# Fitting a minibinder to the loops of a bacterial aldolase

The surface that the binder covers on 2-dehydro-3-deoxyphosphogluconate aldolase is built largely from loops, together with a few residues from strands and helices. It mixes charged, polar and nonpolar groups. The binder is a 64-residue protein with three helices.

Target sequence: MFIEDLQAAPVIAIVRGLRPDDVVRLGEALAEGGVRFLETTLNSPEPFVSIRRTAQRFADAGIHVGAGTVLAPEQVERVAHAGGTYVVSPGFHPAVVRRTKELGLVSIPGFMTPSEGFAAADCGADLLKCFPASALGPAYLKAIKAVLPHPVVAVGGVNVDTAADYVGAGAVAVGVGSSIVDKQLIAEGRFGELAELARRFLAAVRDAR

Starting binder sequence: SRELRRFSRRFRDLLYELMEELFDDEDFYKYFKNPEERELFIEFYRRLYRILYEFFEEEEEEER

A model of the two together, with the target as the first chain:
Amino acid sequence: MFIEDLQAAPVIAIVRGLRPDDVVRLGEALAEGGVRFLETTLNSPEPFVSIRRTAQRFADAGIHVGAGTVLAPEQVERVAHAGGTYVVSPGFHPAVVRRTKELGLVSIPGFMTPSEGFAAADCGADLLKCFPASALGPAYLKAIKAVLPHPVVAVGGVNVDTAADYVGAGAVAVGVGSSIVDKQLIAEGRFGELAELARRFLAAVRDAR
Amino acid sequence: SRELRRFSRRFRDLLYELMEELFDDEDFYKYFKNPEERELFIEFYRRLYRILYEFFEEEEEEER
């Protein structure tokens, strides 16, 4: 279900630094554009309010609401309580992975090397976050995918012009921050343009498949 | 001590948060256009990440 939905709409919007009211409005625009995955980073203002409101707002809309920058198992508990269903971390944190799986949530820890990827998978991770993708490059991801069978999301510096390269290299999806969560468009209330930006991202990654 | 462990965990968390914020920003990558500088930066990032894992995560794993 989660992985199939992600393959059908292979963009995770990473929302950092937005207040809860802005996150809900952004989520509506991105959903109109076809995005089905929202990730609120826990270093955002009132992040559990944002997670709760988006989980409630999109409860019947086929949209997955999760958290990023999850660094401790206690935070996983708060994500689950707020209604989040998946947990993303910058690296492999075994206690976070284990707690995520104990609570029945989807686990997506970060990795850079095959050894880290295998260790995270052995710990129960459902997908692996290749981070930072732009520094490593799509050729590196392609090489990793030759030996690492688990689904990989490419995250870090991905934009509309490069997203297709990572999916073409074997990522099942991309995680996208500032290049889709455009603070100027949000501040100016230009949510129709955010929806169009989301459509451009999805078109780019679907064409690369 | 308990205070030192609490401080170390907070420090670890701040470093991970900083790394994520910096490396999610596509504008940040403009400063590493030279391939050799990019490779050096990747090695620095990998070593820093490994130190964080070895110092904080391996200790936590052993205590489990």
């Amino acid at each position: 279900m989660f992985i199939e939905d992600l393959q059908a709409a292979p963009v995770i919007a990473i929302v950092r630094g937005l207040r809860p009211d802005d996150v809900v409005r952004l989520g509506e625009a991105l959903a109109e554009g076809g995005v089905r995955f929202l990730e609120t980073t826990l270093n955002s203002p009132e992040p559990f309010v944002s997670i709760r409101r988006t989980a409630q707002r999109f409860a019947d809309a086929g949209i997955h609401v999760g958290a990023g920058t999850v660094l401790a198992p206690e935070q996983v508990e708060r994500v689950a309580h707020a209604g989040g269903t998946y947990v993303v971390s910058p690296g492999f944190h075994p206690a976070v992975v284990r707690r995520t799986k104990e609570l029945g949530l989807v686990s997506i820890p970060g990795f850079m090397t095959p050894s880290e990827g295998f260790a995270a998978a052995d710990c129960g991770a459902d997908l692996l976050k290749c981070f930072p993708a732009s520094a490593l490059g799509p050729a590196y991801l392609k090489a990793i995918k030759a030996v690492l069978p688990h689904p990989v999301v490419a995250v870090g510096g991905v934009n509309v012009d490069t997203a297709a390269d990572y999916v073409g290299a074997g990522a099942v999806a991309v995680g996208v921050g500032s290049s889709i969560v455009d603070k100027q468009l949000i501040a100016e209330g230009r949510f129709g343009e955010l929806a169009e930006l989301a459509r451009r991202f999805l078109a780019a990654v679907r064409d690369a498949r | 001590s308990r205070e030192l462990r609490r401080f170390s965990r907070r420090f670890r968390d701040l470093l991970y948060e900083l790394m994520e914020e910096l490396f999610d920003d596509e504008d940040f990558y403009k400063y590493f256009k030279n391939p050799e500088e990019r490779e050096l930066f990747i090695e620095f990032y990998r070593r820093l990440y490994r130190i964080l894992y070895e110092f904080f995560e391996e200790e936590e794993e052993e205590e489990r």

All structures and effects described here are computed, with each design judged at its modelled interface, and none has been measured. Each round makes one or more substitutions in the working design, the best sequence so far, and is compared with it.

## Helix 2 and the acidic side of helix 1

Round 1 introduces Y29Q in helix 2, and the result is a predicted gain. The starting binder cannot be placed reliably on the target, so Tyr29 has no contacts to compare. The variant does take up a defined position, with Gln29 hydrogen-bonding to the target's Ser134 and resting against its Gly157. A slim, flexible amide may fit beside these small residues more easily than an aromatic ring. Y29Q enters the working design.

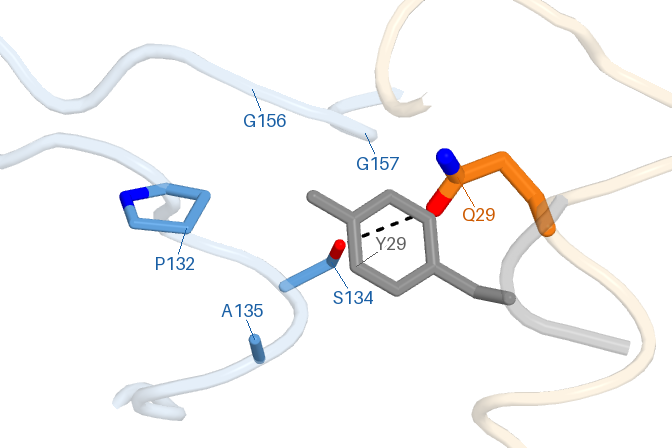
Y29Q near the target's Ser134 and Gly157, with the old side chain in gray, the new one in orange and target residues in blue. Each close-up shows one of several predicted models, with close polar atoms joined by dashes; the description keeps to bonds found in a majority of the models.

Round 2 tests E20A in helix 1, which is predicted to impair binding. The binder's Glu20 forms salt bridges with the target's Arg16 and Lys129, hydrogen-bonds to Thr69, and lies against Thr69, Pro90 and Phe131. Alanine has neither the charge nor the reach for these polar interactions, and the variant has no dependable placement. The carboxylate therefore appears to anchor the helix at a positively charged site. Glu20 stays.

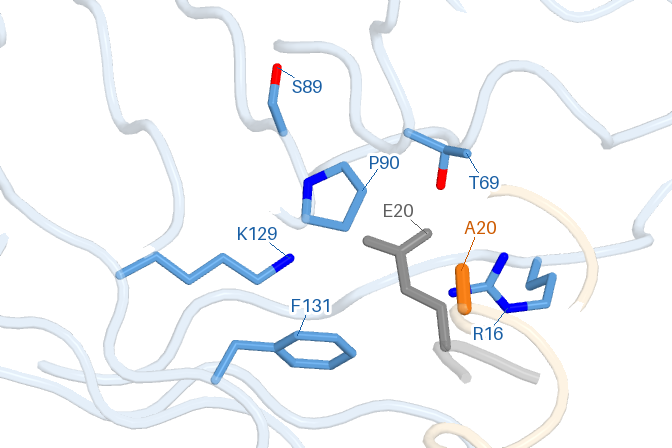
E20A among the target's Arg16, Thr69, Pro90, Lys129 and Phe131.

Round 3 pairs E21F in helix 1 with R64L at the binder's C-terminus, for a predicted loss. Glu21 hydrogen-bonds to the target's Asn43, which a phenyl ring cannot do. Arg64 sits near the like charge of the target's Arg98, so removing it might seem helpful, yet the variant's position on the target becomes uncertain. The two effects cannot be separated, and neither substitution is kept.

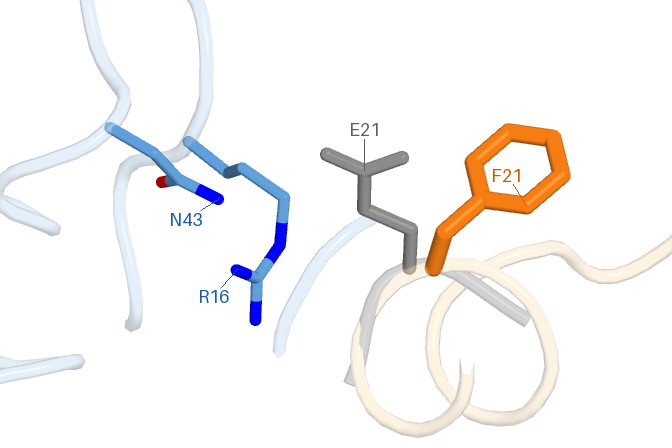
E21F beside the target's Arg16 and Asn43.

## Helix 3 and the target's Glu116

In round 4, Y49K in helix 3 is predicted to be beneficial. Tyr49 merely leans against the target's Glu116, whereas Lys49 forms a salt bridge with it. The binder's Ile42 also gains contact with the target's Pro132. Giving the acidic side chain a partner of opposite charge is the likely source of the benefit, and Y49K is carried forward.

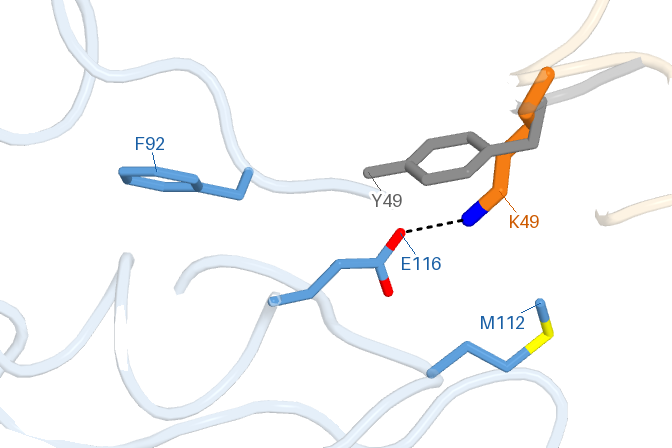
Y49K with the target's Phe92, Met112 and Glu116.

## Aromatic and nonpolar contacts

Round 5 combines Y16D and E20Q in helix 1, and the variant is predicted to bind more weakly. Tyr16 covers the target's Pro90, Gly91 and His93, but the short Asp16 reaches only Pro90. Gln20 hydrogen-bonds to Thr69 and Lys129 and still touches Pro90 and Phe131, but being neutral it cannot form the glutamate's salt bridges. Elsewhere, the binder's Glu17 leaves Leu71, its Phe32 leaves Ala135, and the Lys49 salt bridge disappears. Reduced coverage and lost charge could both contribute, and the pair is discarded.

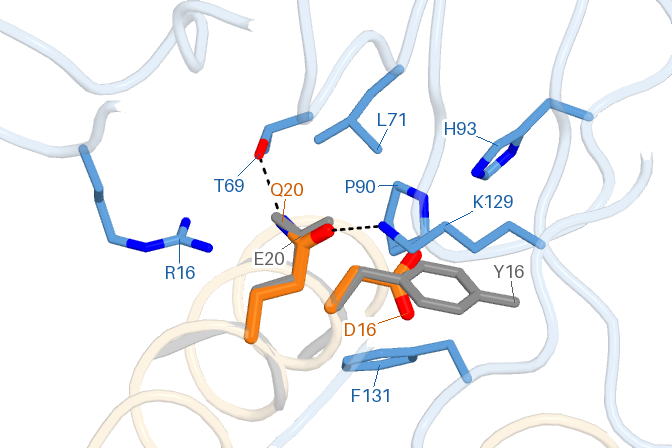
Y16D and E20Q with the target's Arg16, Thr69, Pro90, His93 and Lys129.

Round 6 makes R12N and F23H, both in helix 1, and brings a large predicted loss. Arg12 only grazes the target's His93. Phe23 is far more involved, nestling against Phe131, Pro132, Ala135 and Gly156 while its backbone hydrogen-bonds to that of Gly157. The variant cannot be positioned with confidence. A polar imidazole on this nonpolar patch is the more plausible cause, although R12N may share responsibility. Both are dropped.

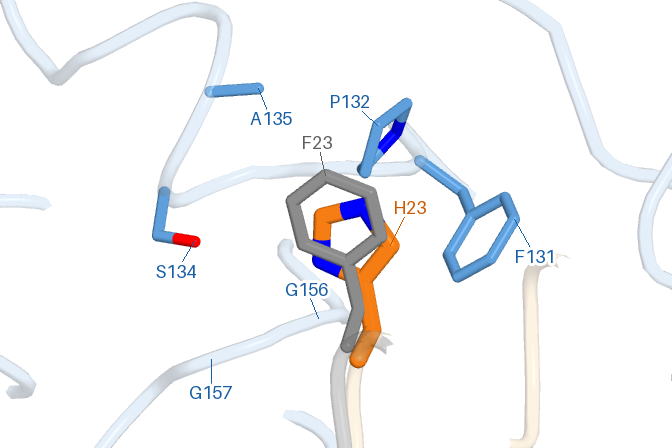
F23H with the target's Phe131, Pro132, Ala135, Gly156 and Gly157.

In round 7, Q29V in helix 2 and I42F in helix 3 are together predicted to be neutral. Val29 still meets the target's Gly157 but gives up the hydrogen bond to Ser134. Like Ile42, Phe42 contacts Met112 and Leu136, but it trades Pro132 and Ala135 for Tyr140. The binder's Phe41 picks up Pro132 and Ala135, and its Arg38 reaches Gly137. Gains and losses may cancel, or each may be small. The working design retains Gln29 and Ile42.

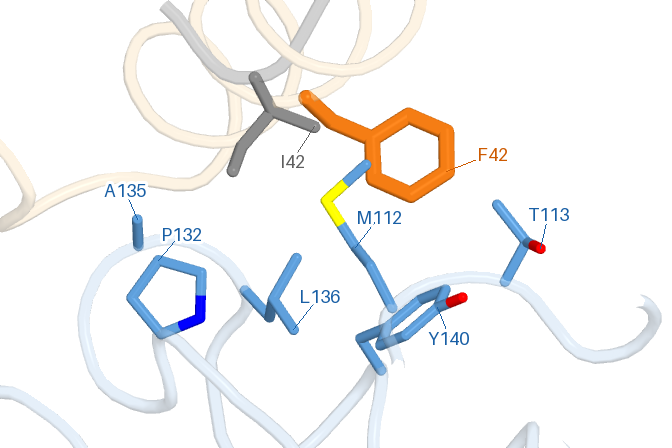
I42F near the target's Met112, Pro132, Ala135, Leu136 and Tyr140.

Round 8 brings Y16W in helix 1, which is predicted to improve binding. Trp16 keeps the tyrosine's contacts with the target's Pro90, Gly91 and His93 and extends to Leu71. Its neighbours adjust: Arg12 hydrogen-bonds to the backbone of Leu71, Glu17 moves from Leu71 to Asn43, and Glu21 hydrogen-bonds to Asn43. The binder's Met19 and Phe23 lose touch with Phe131 and Gly156, respectively. The broader indole ring probably covers these loops more fully, and Y16W joins the working design.

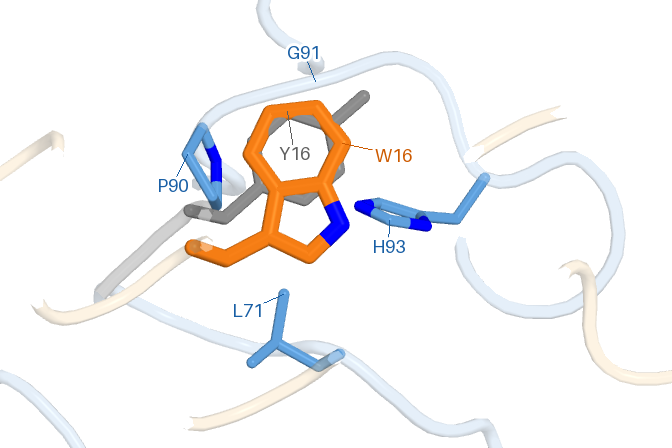
Y16W against the target's Leu71, Pro90, Gly91 and His93.

## Contacts around Phe92 and Ala135

Round 9 tries Y53N in helix 3, which is predicted to be deleterious. Tyr53 hydrogen-bonds both to the backbone of the target's Phe92 and to Glu116. Asparagine is also polar, but it makes no lasting contact with the target, presumably because it is too short. The substitution is not adopted.

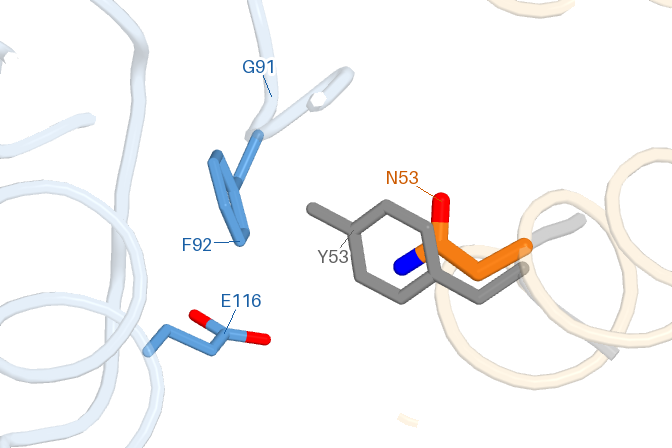
Y53N with the target's Gly91, Phe92 and Glu116.

Round 10 places Y53R at the same position, and this variant is predicted to bind more weakly. Arg53 forms a salt bridge with the target's Glu116 but lacks the tyrosine's hydrogen bond to the Phe92 backbone. New contacts of the binder's Phe23 with Gly156, and of its Asp24 with Ser178 and Arg16 (a salt bridge), do not compensate. Both replacements lose the link to Phe92, suggesting that a precisely held hydroxyl matters more here than polarity or charge alone. Tyr53 remains.

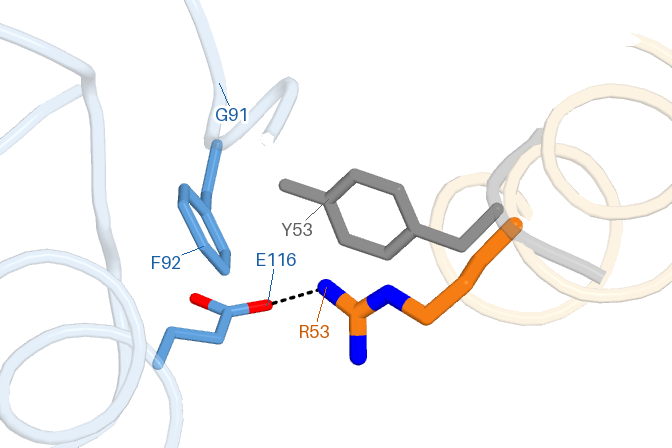
Y53R with the target's Gly91, Phe92 and Glu116.

In round 11, F32E in helix 2 gives a predicted loss. Phe32 lies over the target's Ser134 and Ala135. Glu32 still touches both and hydrogen-bonds to Ser134, but the binder's Gln29 loses its own bond to that serine. Glu21 and Asp24 of the binder gain contact with Arg16 and Ser178, respectively. One hydrogen bond has in effect replaced another, probably at the cost of nonpolar cover, so Phe32 is kept.

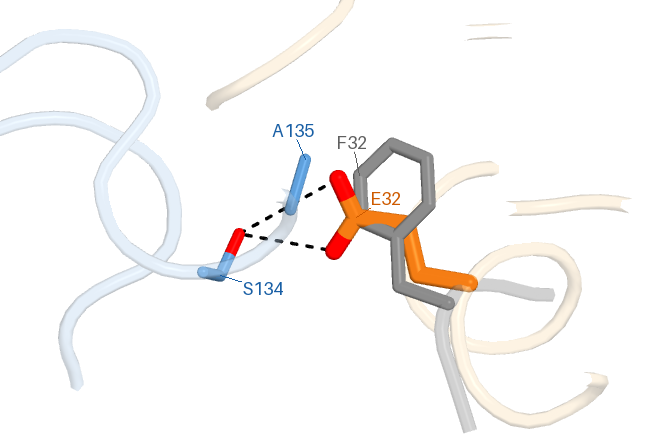
F32E beside the target's Ser134 and Ala135.

## The region around Phe131

Round 12 joins F23I in helix 1 with Y45W in helix 3, and is predicted to impair binding severely. Phe23 and Tyr45 both rest on the target's Phe131 and Pro132. Tyr45 also meets Met112, and Phe23 has its backbone hydrogen bond to Gly157. With both replaced, no reliable arrangement of the complex emerges. The new residues are still hydrophobic, so shape may matter on this shared patch, though either substitution could be responsible. Neither is retained.

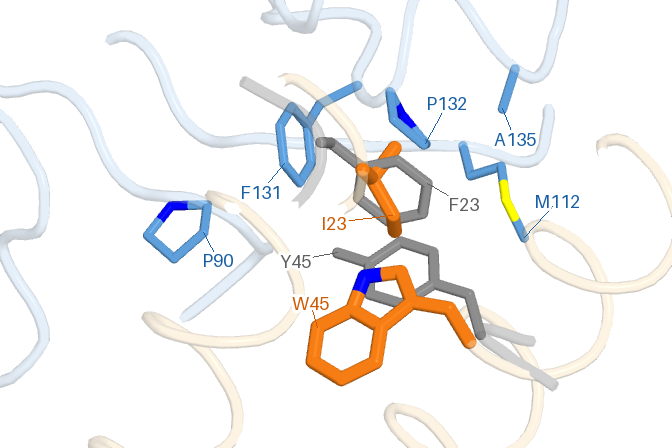
F23I and Y45W near the target's Met112, Phe131 and Pro132, with the variant laid onto the earlier design's pose.

In round 13, E20T in helix 1 and E58Y in helix 3 produce a large predicted loss. Thr20 touches only the target's Phe131, giving up the interactions with Arg16, Lys129, Thr69 and Pro90. The binder's Asp24 now pairs with Arg16 and its Glu21 lies against that arginine, but their respective hydrogen bonds to Ser178 and Asn43 are lost. Position 58 has no persistent target contact in either form. This points to E20T, in agreement with round 2, without isolating it. The pair is set aside.

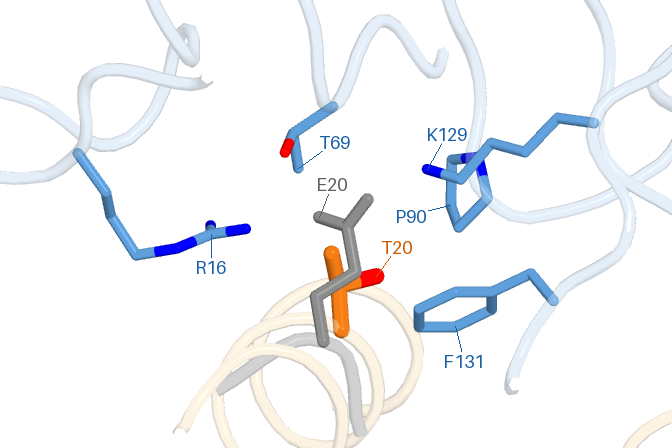
E20T among the target's Arg16, Thr69, Pro90, Lys129 and Phe131.

## The edges of the interface

Round 14 makes E26K in helix 2 and F56E in helix 3, and the variant is predicted to bind more tightly. Neither original residue contacts the target consistently. Lys26 just brushes the target's Ser178, while Glu56 hydrogen-bonds to His93. The binder's Glu21 gains contact with Arg16, and its Arg12 loses the hydrogen bond to Leu71. The new bond to His93 is an attractive explanation, but the substitutions are not tested separately. Both enter the working design.

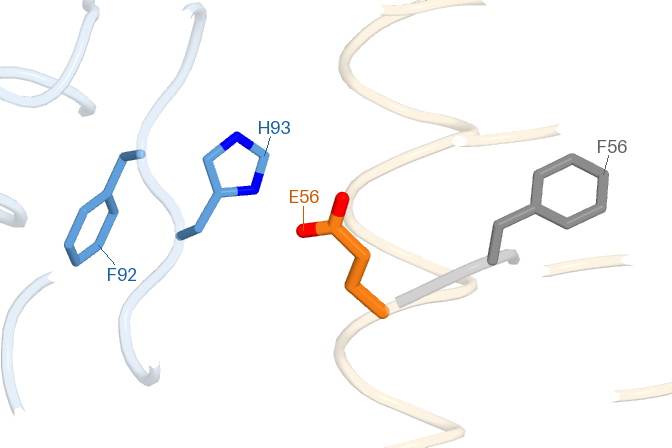
F56E near the target's Phe92 and His93, with the old binder laid onto the new pose.

Round 15 applies F32E to this updated sequence, and it is predicted to be deleterious. Glu32 touches and hydrogen-bonds to the target's Ser134 but loses the phenylalanine's contact with Ala135. The binder's Lys26 settles against Ser178, which does not offset the change. Losses in both backgrounds suggest that this spot prefers a nonpolar ring to a carboxylate, even one that finds a hydrogen bond. Phe32 stays.

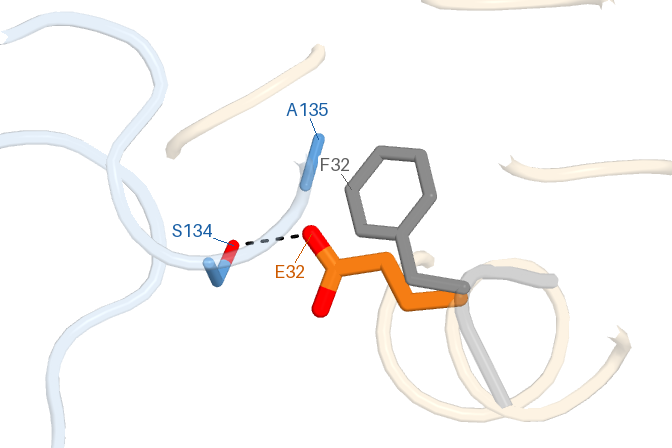
F32E in the updated binder, beside the target's Ser134 and Ala135.

## What the target asks of a binder

The best design is that of round 14, carrying Y16W, E26K, Y29Q, Y49K and F56E. It has a confidently modelled interface and a large predicted gain over the start.

Final binder sequence: SRELRRFSRRFRDLLWELMEELFDDKDFQKYFKNPEERELFIEFYRRLKRILYEFEEEEEEEER

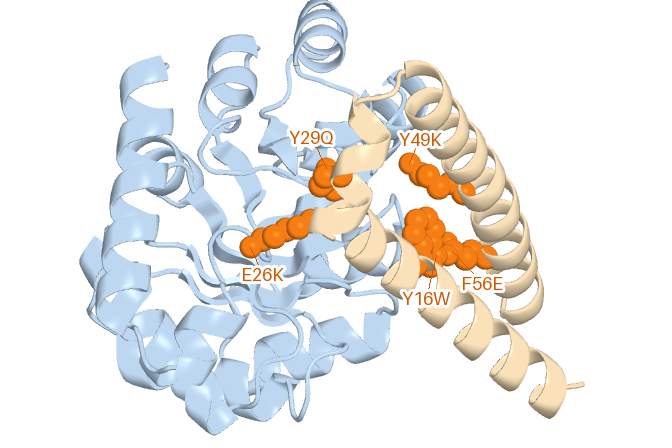
The final complex, with the target in pale blue, the binder in pale orange and the side chains that differ from the start as orange spheres.

The predictions favor matched charges, with glutamate at binder position 20 facing the target's Arg16 and Lys129, and lysine at 49 facing Glu116. They favor aromatic cover from tryptophan at 16 over Leu71, Pro90, Gly91 and His93, and from phenylalanine at 32 over Ser134 and Ala135. Phe23 and Tyr45 appear to suit the target's Phe131 and Pro132, although they are changed only alongside other residues.

The favored polar groups are those that reach a specific partner: the binder's Tyr53 to the Phe92 backbone and Glu116, Gln29 to Ser134 and, less certainly, Glu56 to His93. Binder residues Glu21 and Asp24 add hydrogen bonds to Asn43 and Ser178, and Arg9 forms a salt bridge with Glu74.

The predictions argue against removing the charge at 20, replacing Tyr53 with asparagine or arginine, placing an acid at 32 and, more tentatively, altering the rings at 23 and 45. On this surface, a new hydrogen bond or salt bridge is not expected to help if it displaces a better-fitting contact.